# Editing a nanobody against a VOC family protein

The target is a VOC family protein from Actinomycetota, possibly a single domain of it: MVSFIKSVTFDCREPLRVAAFWAEALGSNVDEDSTPNRAWVEAAGWGGPSLWFIRVPEGKVAKNRQHFDLRPTSNAAEEVRRLVALGARVIQEGGGLVVMADPEGNEFCVE

The starting binder is a nanobody (VHH) of 113 residues: QVQLVESGGGLVQPGRSLRLSCAASGYISSAFSRAWYRQAPGKQRELVASIYSRGRTKYADSVKGRFTISRDNGKNTVYLQMNSLKPEDTAVYYCNVRASDYWGQGTQVTVSS

The site on the target combines a helical patch (L16, A20, A23 and E24), an acidic loop running from G27 to P36, and nearby E42. Residues are numbered sequentially along each chain, not by an antibody scheme. All structures and binding effects here were inferred by computation, not observed in experiments.

## CDR1 and CDR3 along the helix and acidic loop

The first step was A31Y in CDR1, where the alanine's backbone hydrogen-bonded to the backbone of target V30. The variant underperformed the starting design in silico, and the model could not place it reliably. Backbone pairing brings two chains close together, so there was probably too little room for an aromatic ring.

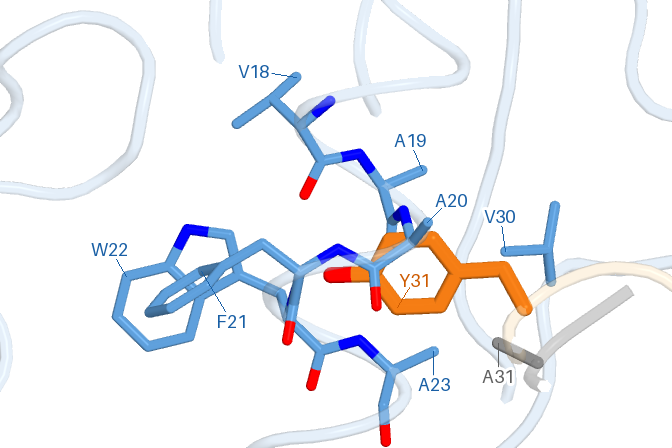
A31Y overlaid on the earlier pose near target A20, A23 and V30, with the old side chain gray, the new one orange and target residues blue. Only one of the repeated predictions is pictured each time, with dashes for its possible hydrogen bonds; some don't hold up in repeat predictions, and the text doesn't count them.

Step 2 made A99Y in CDR3, replacing an alanine that rested against target S34. The modelled interaction got weaker, and no dependable binding geometry emerged. Tyrosine may have been too large for a spot that a methyl group already reached.

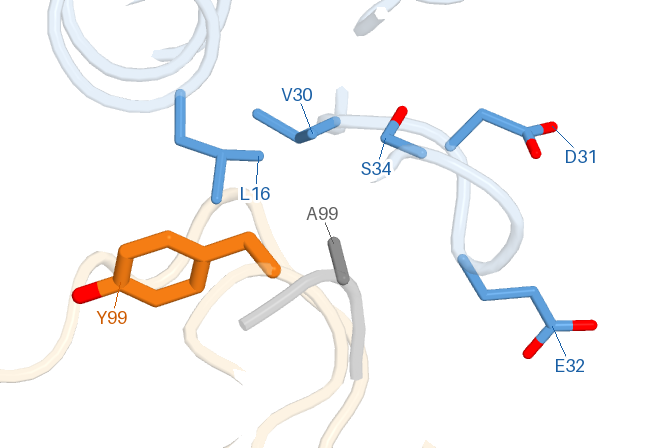
A99Y overlaid on the earlier pose, with target D31, E32 and S34.

Step 3 tried A31T at the alanine paired with the backbone of target V30. This edit was expected to reduce affinity, and the binder's placement was uncertain. Threonine is only modestly larger than alanine, but it branches right next to the backbone, which could have disturbed the close approach.

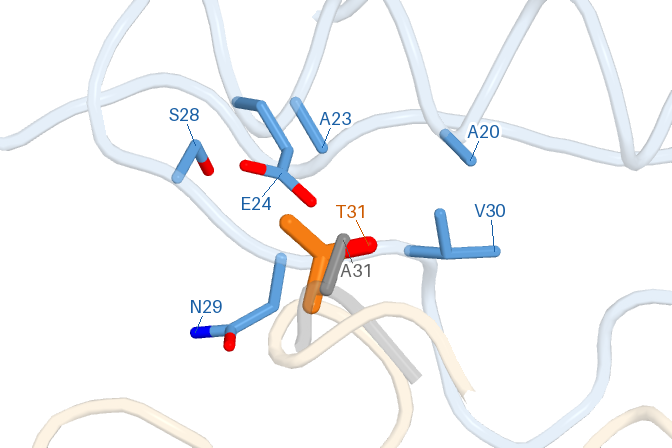
A31T with target A20, A23, E24 and V30.

In step 4, R98G removed a CDR3 arginine that lay against target E32 and formed salt bridges with E32 and D33. The variant underperformed in silico and had no convincing docked arrangement. Glycine offers neither reach nor positive charge to this acidic loop, and it may also have loosened CDR3.

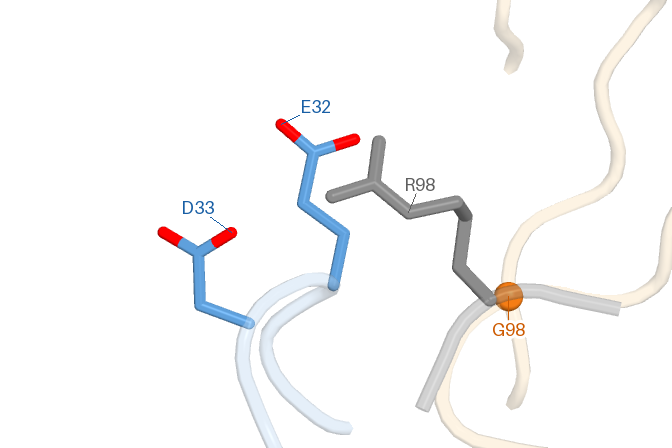
R98G with target E32 and D33.

Step 5, A99R, put an arginine in place of the alanine beside target S34. The modelled interaction weakened, leaving the complex poorly defined. Positive charge might seem a good match for the acidic loop, but together with the tyrosine result, this suggested that size mattered more here. The starting design remained the current lead.

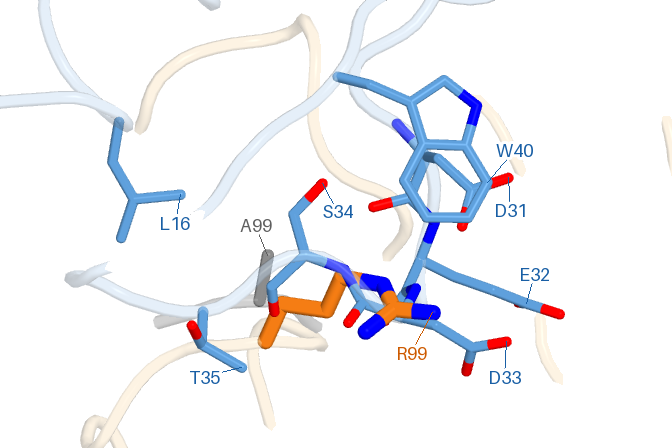
A99R overlaid on the earlier pose, with target D31, E32, D33 and S34.

Step 6 was S30D in CDR1, where the serine hydrogen-bonded to target E24. The edit was expected to enhance affinity, and the variant became the current lead. The aspartate gave up that bond and sat near the like charge of E24, while binder Y52 lost its hydrogen bond to target E32. These changes would normally look unfavorable, so the contacts do not explain the gain.

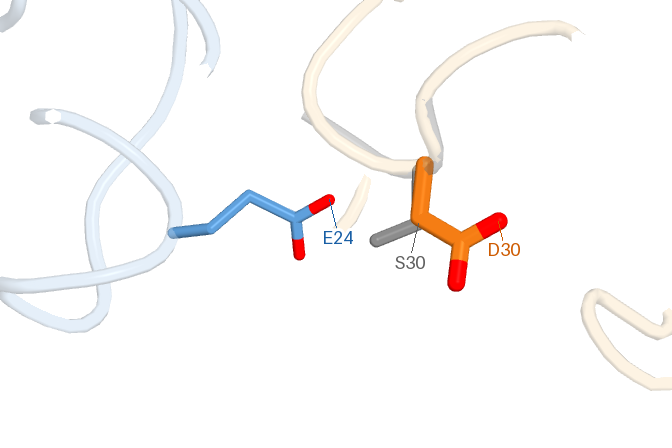
S30D with target E24.

Step 7 made S100T in CDR3, at a serine that only grazed target L16. The modelled interaction got stronger, and the edit was carried forward alongside S30D. The threonine had no persistent contact with the target, but binder R98 gained a hydrogen bond to the backbone of target E32. The benefit may have been indirect, with the branched side chain steadying CDR3.

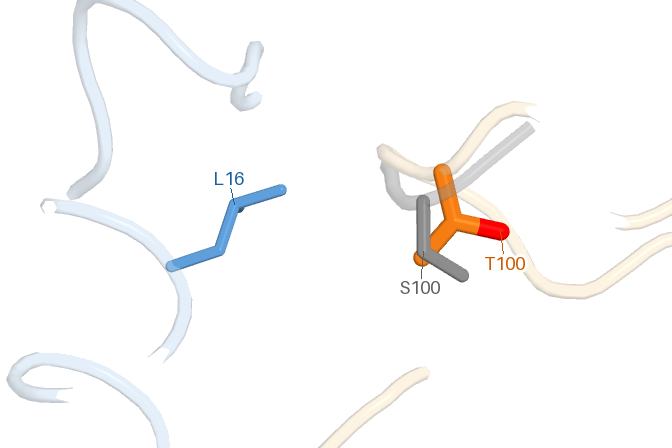
S100T with target L16.

Step 8 tested R98Y. By now the arginine had that backbone hydrogen bond as well as its packing against target E32 and its salt bridges with E32 and D33. The variant underperformed the current lead by a wide margin in silico and could not be docked with confidence. Bulk alone evidently did not suffice, probably because a rigid, neutral ring is a poor partner for clustered carboxylates.

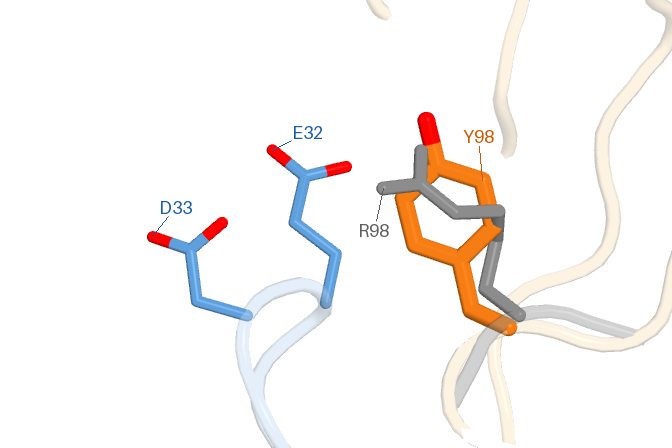
R98Y with target E32 and D33.

In step 9, D101N neutralized a CDR3 aspartate that had no lasting contact with the target. Predicted affinity was essentially unchanged, and the edit was not kept. The asparagine also stayed clear of the target, although binder A31 picked up packing against target A20. The charge at position 101 seemed to matter little, plausibly because it lay outside the contact surface.

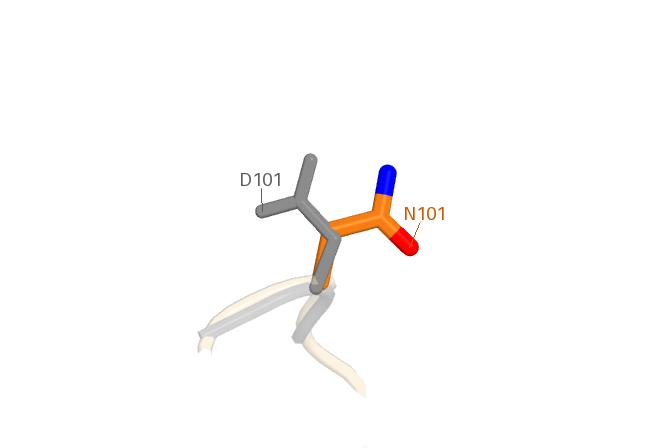
D101N, with no target residue near enough to be drawn.

Step 10 introduced A31L, again at the alanine whose backbone bonded to target V30. The modelled interaction got much weaker, with no trustworthy placement of the binder. Aromatic, small polar and aliphatic replacements had now all fared worse than alanine. Since each was larger, lack of space was the simplest explanation.

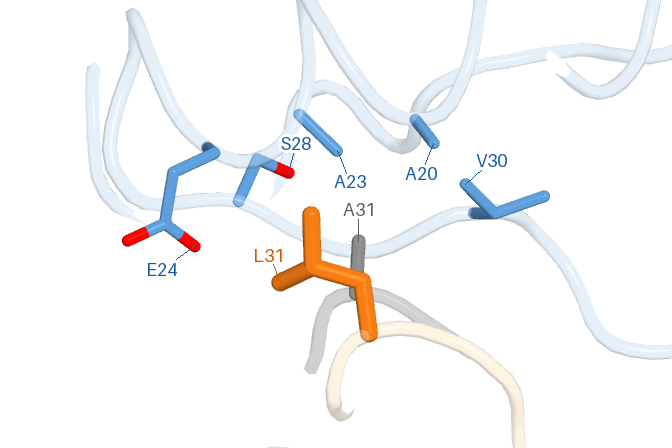
A31L with target A20, A23, E24 and V30.

## CDR2 and R98 along the target's G27 to D33 stretch

Step 11 was S53G in CDR2. The serine hydrogen-bonded to target N29 through both its side chain and its backbone. The variant outperformed the current lead in silico and took its place. Glycine kept the backbone bond, while neighboring binder R54 gained packing against target S28 and a backbone hydrogen bond to N29. Glycine allows backbone angles that other residues disfavor, and this may have let the turn settle closer, outweighing the lost hydroxyl.

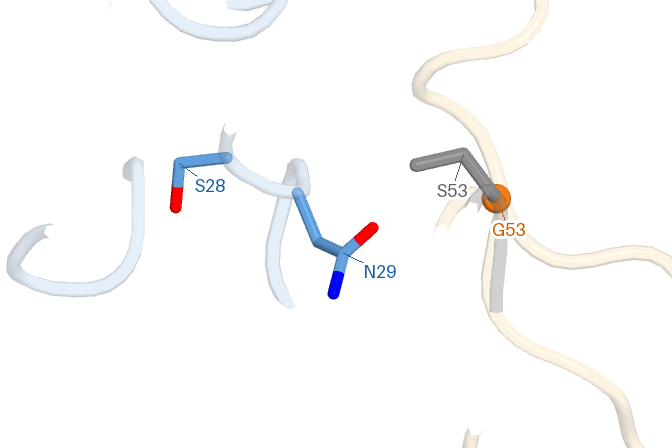
S53G with target S28 and N29.

Step 12, S50N, replaced a CDR2 serine that hydrogen-bonded to target E32 in the current lead. This was expected to reduce affinity sharply. The asparagine made no stable contact with the target, and binder R98 lost both its salt bridge to E32 and its hydrogen bond to that residue's backbone. Binder Y52 regained a hydrogen bond to E32, which did not compensate. The longer amide probably upset the arrangement of polar groups around the glutamate.

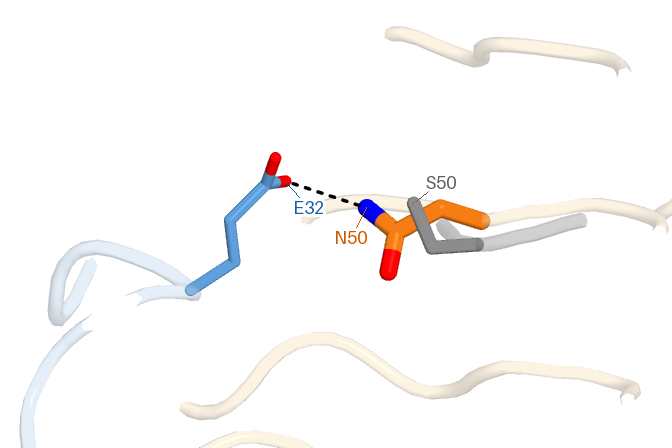
S50N with target E32.

Step 13 made R54F. This CDR2 arginine lay along target G27, S28 and N29, hydrogen-bonding to the backbone of G27 and, through its own backbone, to N29. The modelled interaction became weaker. Phenylalanine still leaned on G27 and S28 but lost the hydrogen bonds and the packing on N29. This stretch of the target appeared to favor a hydrogen-bond donor over a purely hydrophobic ring.

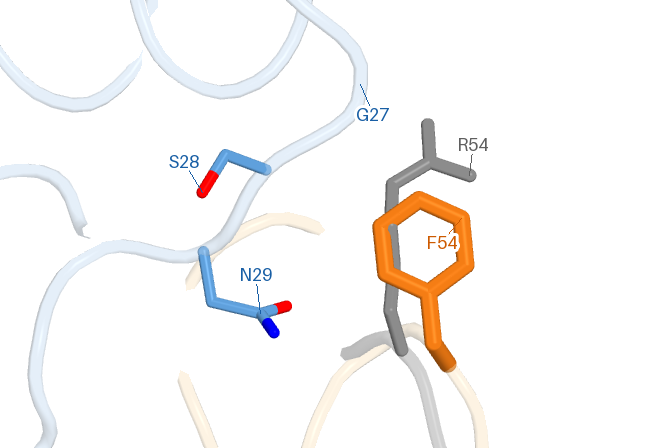
R54F with target G27, S28 and N29.

In step 14, R98K exchanged the arginine that packed and hydrogen-bonded against target E32 and formed salt bridges with E32 and D33. The variant performed about as well as the current lead in silico and was not adopted. Lysine retained only the packing on E32, so the individual salt bridges and the hydrogen bond were apparently dispensable. Given the glycine and tyrosine results, the likely requirement was a long, flexible, positive side chain near the acidic loop.

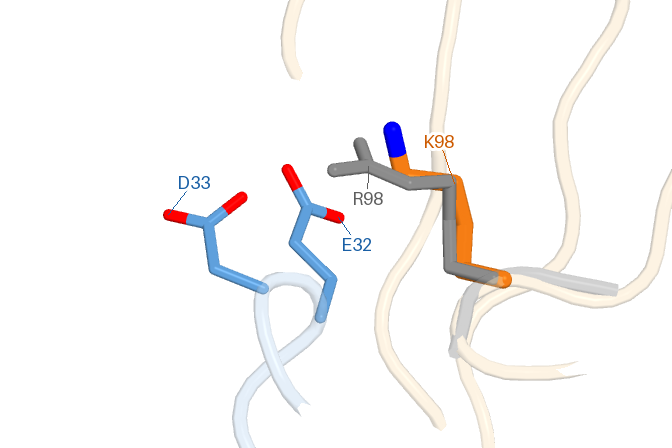
R98K with target E32 and D33.

Step 15, Y52G, removed a CDR2 ring that rested on target N29 and E32. The edit was expected to reduce affinity. Glycine only brushed N29 and no longer reached E32, presumably leaving bare the surface that the ring had covered.

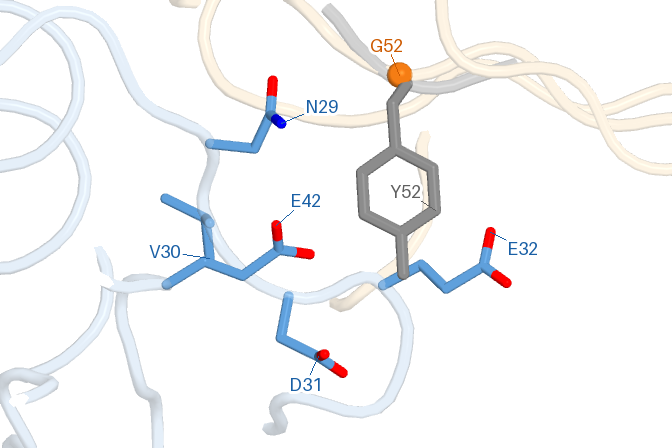
Y52G with target N29, V30, D31 and E32.

Step 16 tried Y52L at the same tyrosine spanning target N29 and E32. This variant underperformed the current lead in silico. Leucine packed against N29 but fell short of E32. Both replacements lost that contact, suggesting that the ring's length and broad face were what suited this position.

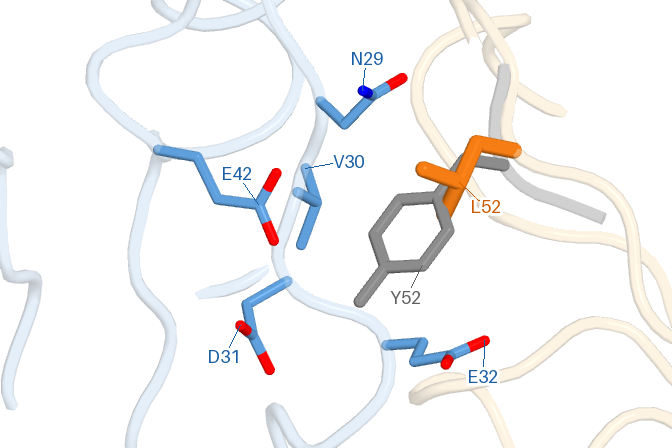
Y52L with target N29, V30, D31 and E32.

Step 17 made R54P at the arginine that ran along target G27 to N29 and hydrogen-bonded to G27 and N29. The modelled interaction got far weaker. Proline held no consistent contact with the target, binder G53 lost its backbone bond to N29, and binder R56 lost its salt bridge to target E42. Proline lacks a backbone NH and restricts the chain, so it probably distorted the whole turn, whereas phenylalanine had cost only local contacts.

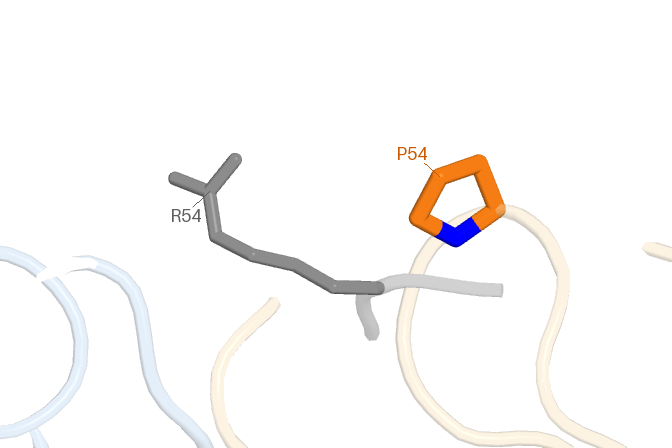
R54P with the previous binder overlaid on the new pose and no target residue near enough to be drawn.

## The whole interface

The best design overall was the one reached in step 11, carrying S30D, S100T and S53G: QVQLVESGGGLVQPGRSLRLSCAASGYISDAFSRAWYRQAPGKQRELVASIYGRGRTKYADSVKGRFTISRDNGKNTVYLQMNSLKPEDTAVYYCNVRATDYWGQGTQVTVSS

It far outperformed the starting design in silico, although its interface was predicted with only moderate confidence.

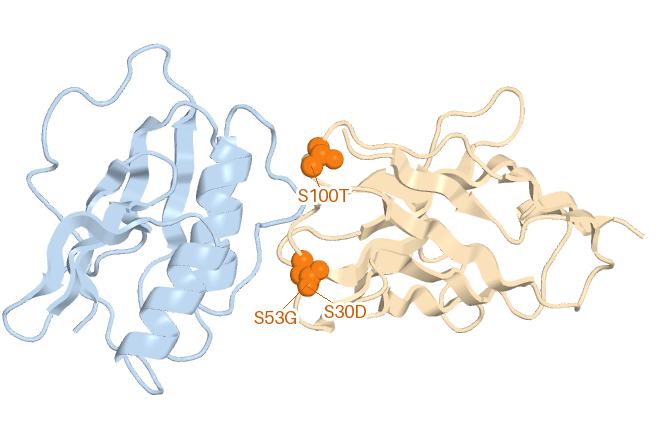
The final complex, with the target pale blue, the binder pale orange and the side chains that differ from the start as orange spheres.

In CDR1, the predictions favor alanine at binder position 31, where the backbone pairs with target V30. Binder F32 covers target L16, A20 and V30, and binder Y27 and S29 hydrogen-bond to target E24, though none of those binder residues was varied. Aspartate is preferred to serine at position 30, for reasons the contacts leave open.

Around target E32, the predictions favor a small hydroxyl at binder position 50, tyrosine at 52, and arginine or lysine at 98. Binder S33 and K58 also engage E32, and R56 pairs with target E42, but their contributions were not tested. Along target G27 to N29, the preferred combination is a flexible glycine at binder position 53 followed by a hydrogen-bonding arginine at 54. In CDR3, alanine suits position 99 beside target S34, and threonine at 100 seems to help indirectly.

The predictions argue against enlarging binder positions 31, 50 or 99, trimming the ring at 52, putting a neutral residue at 98, or placing phenylalanine or especially proline at 54. Overall, they favor a binder that approaches this target's loop closely with small residues and reaches its acidic side chains with long, positive ones.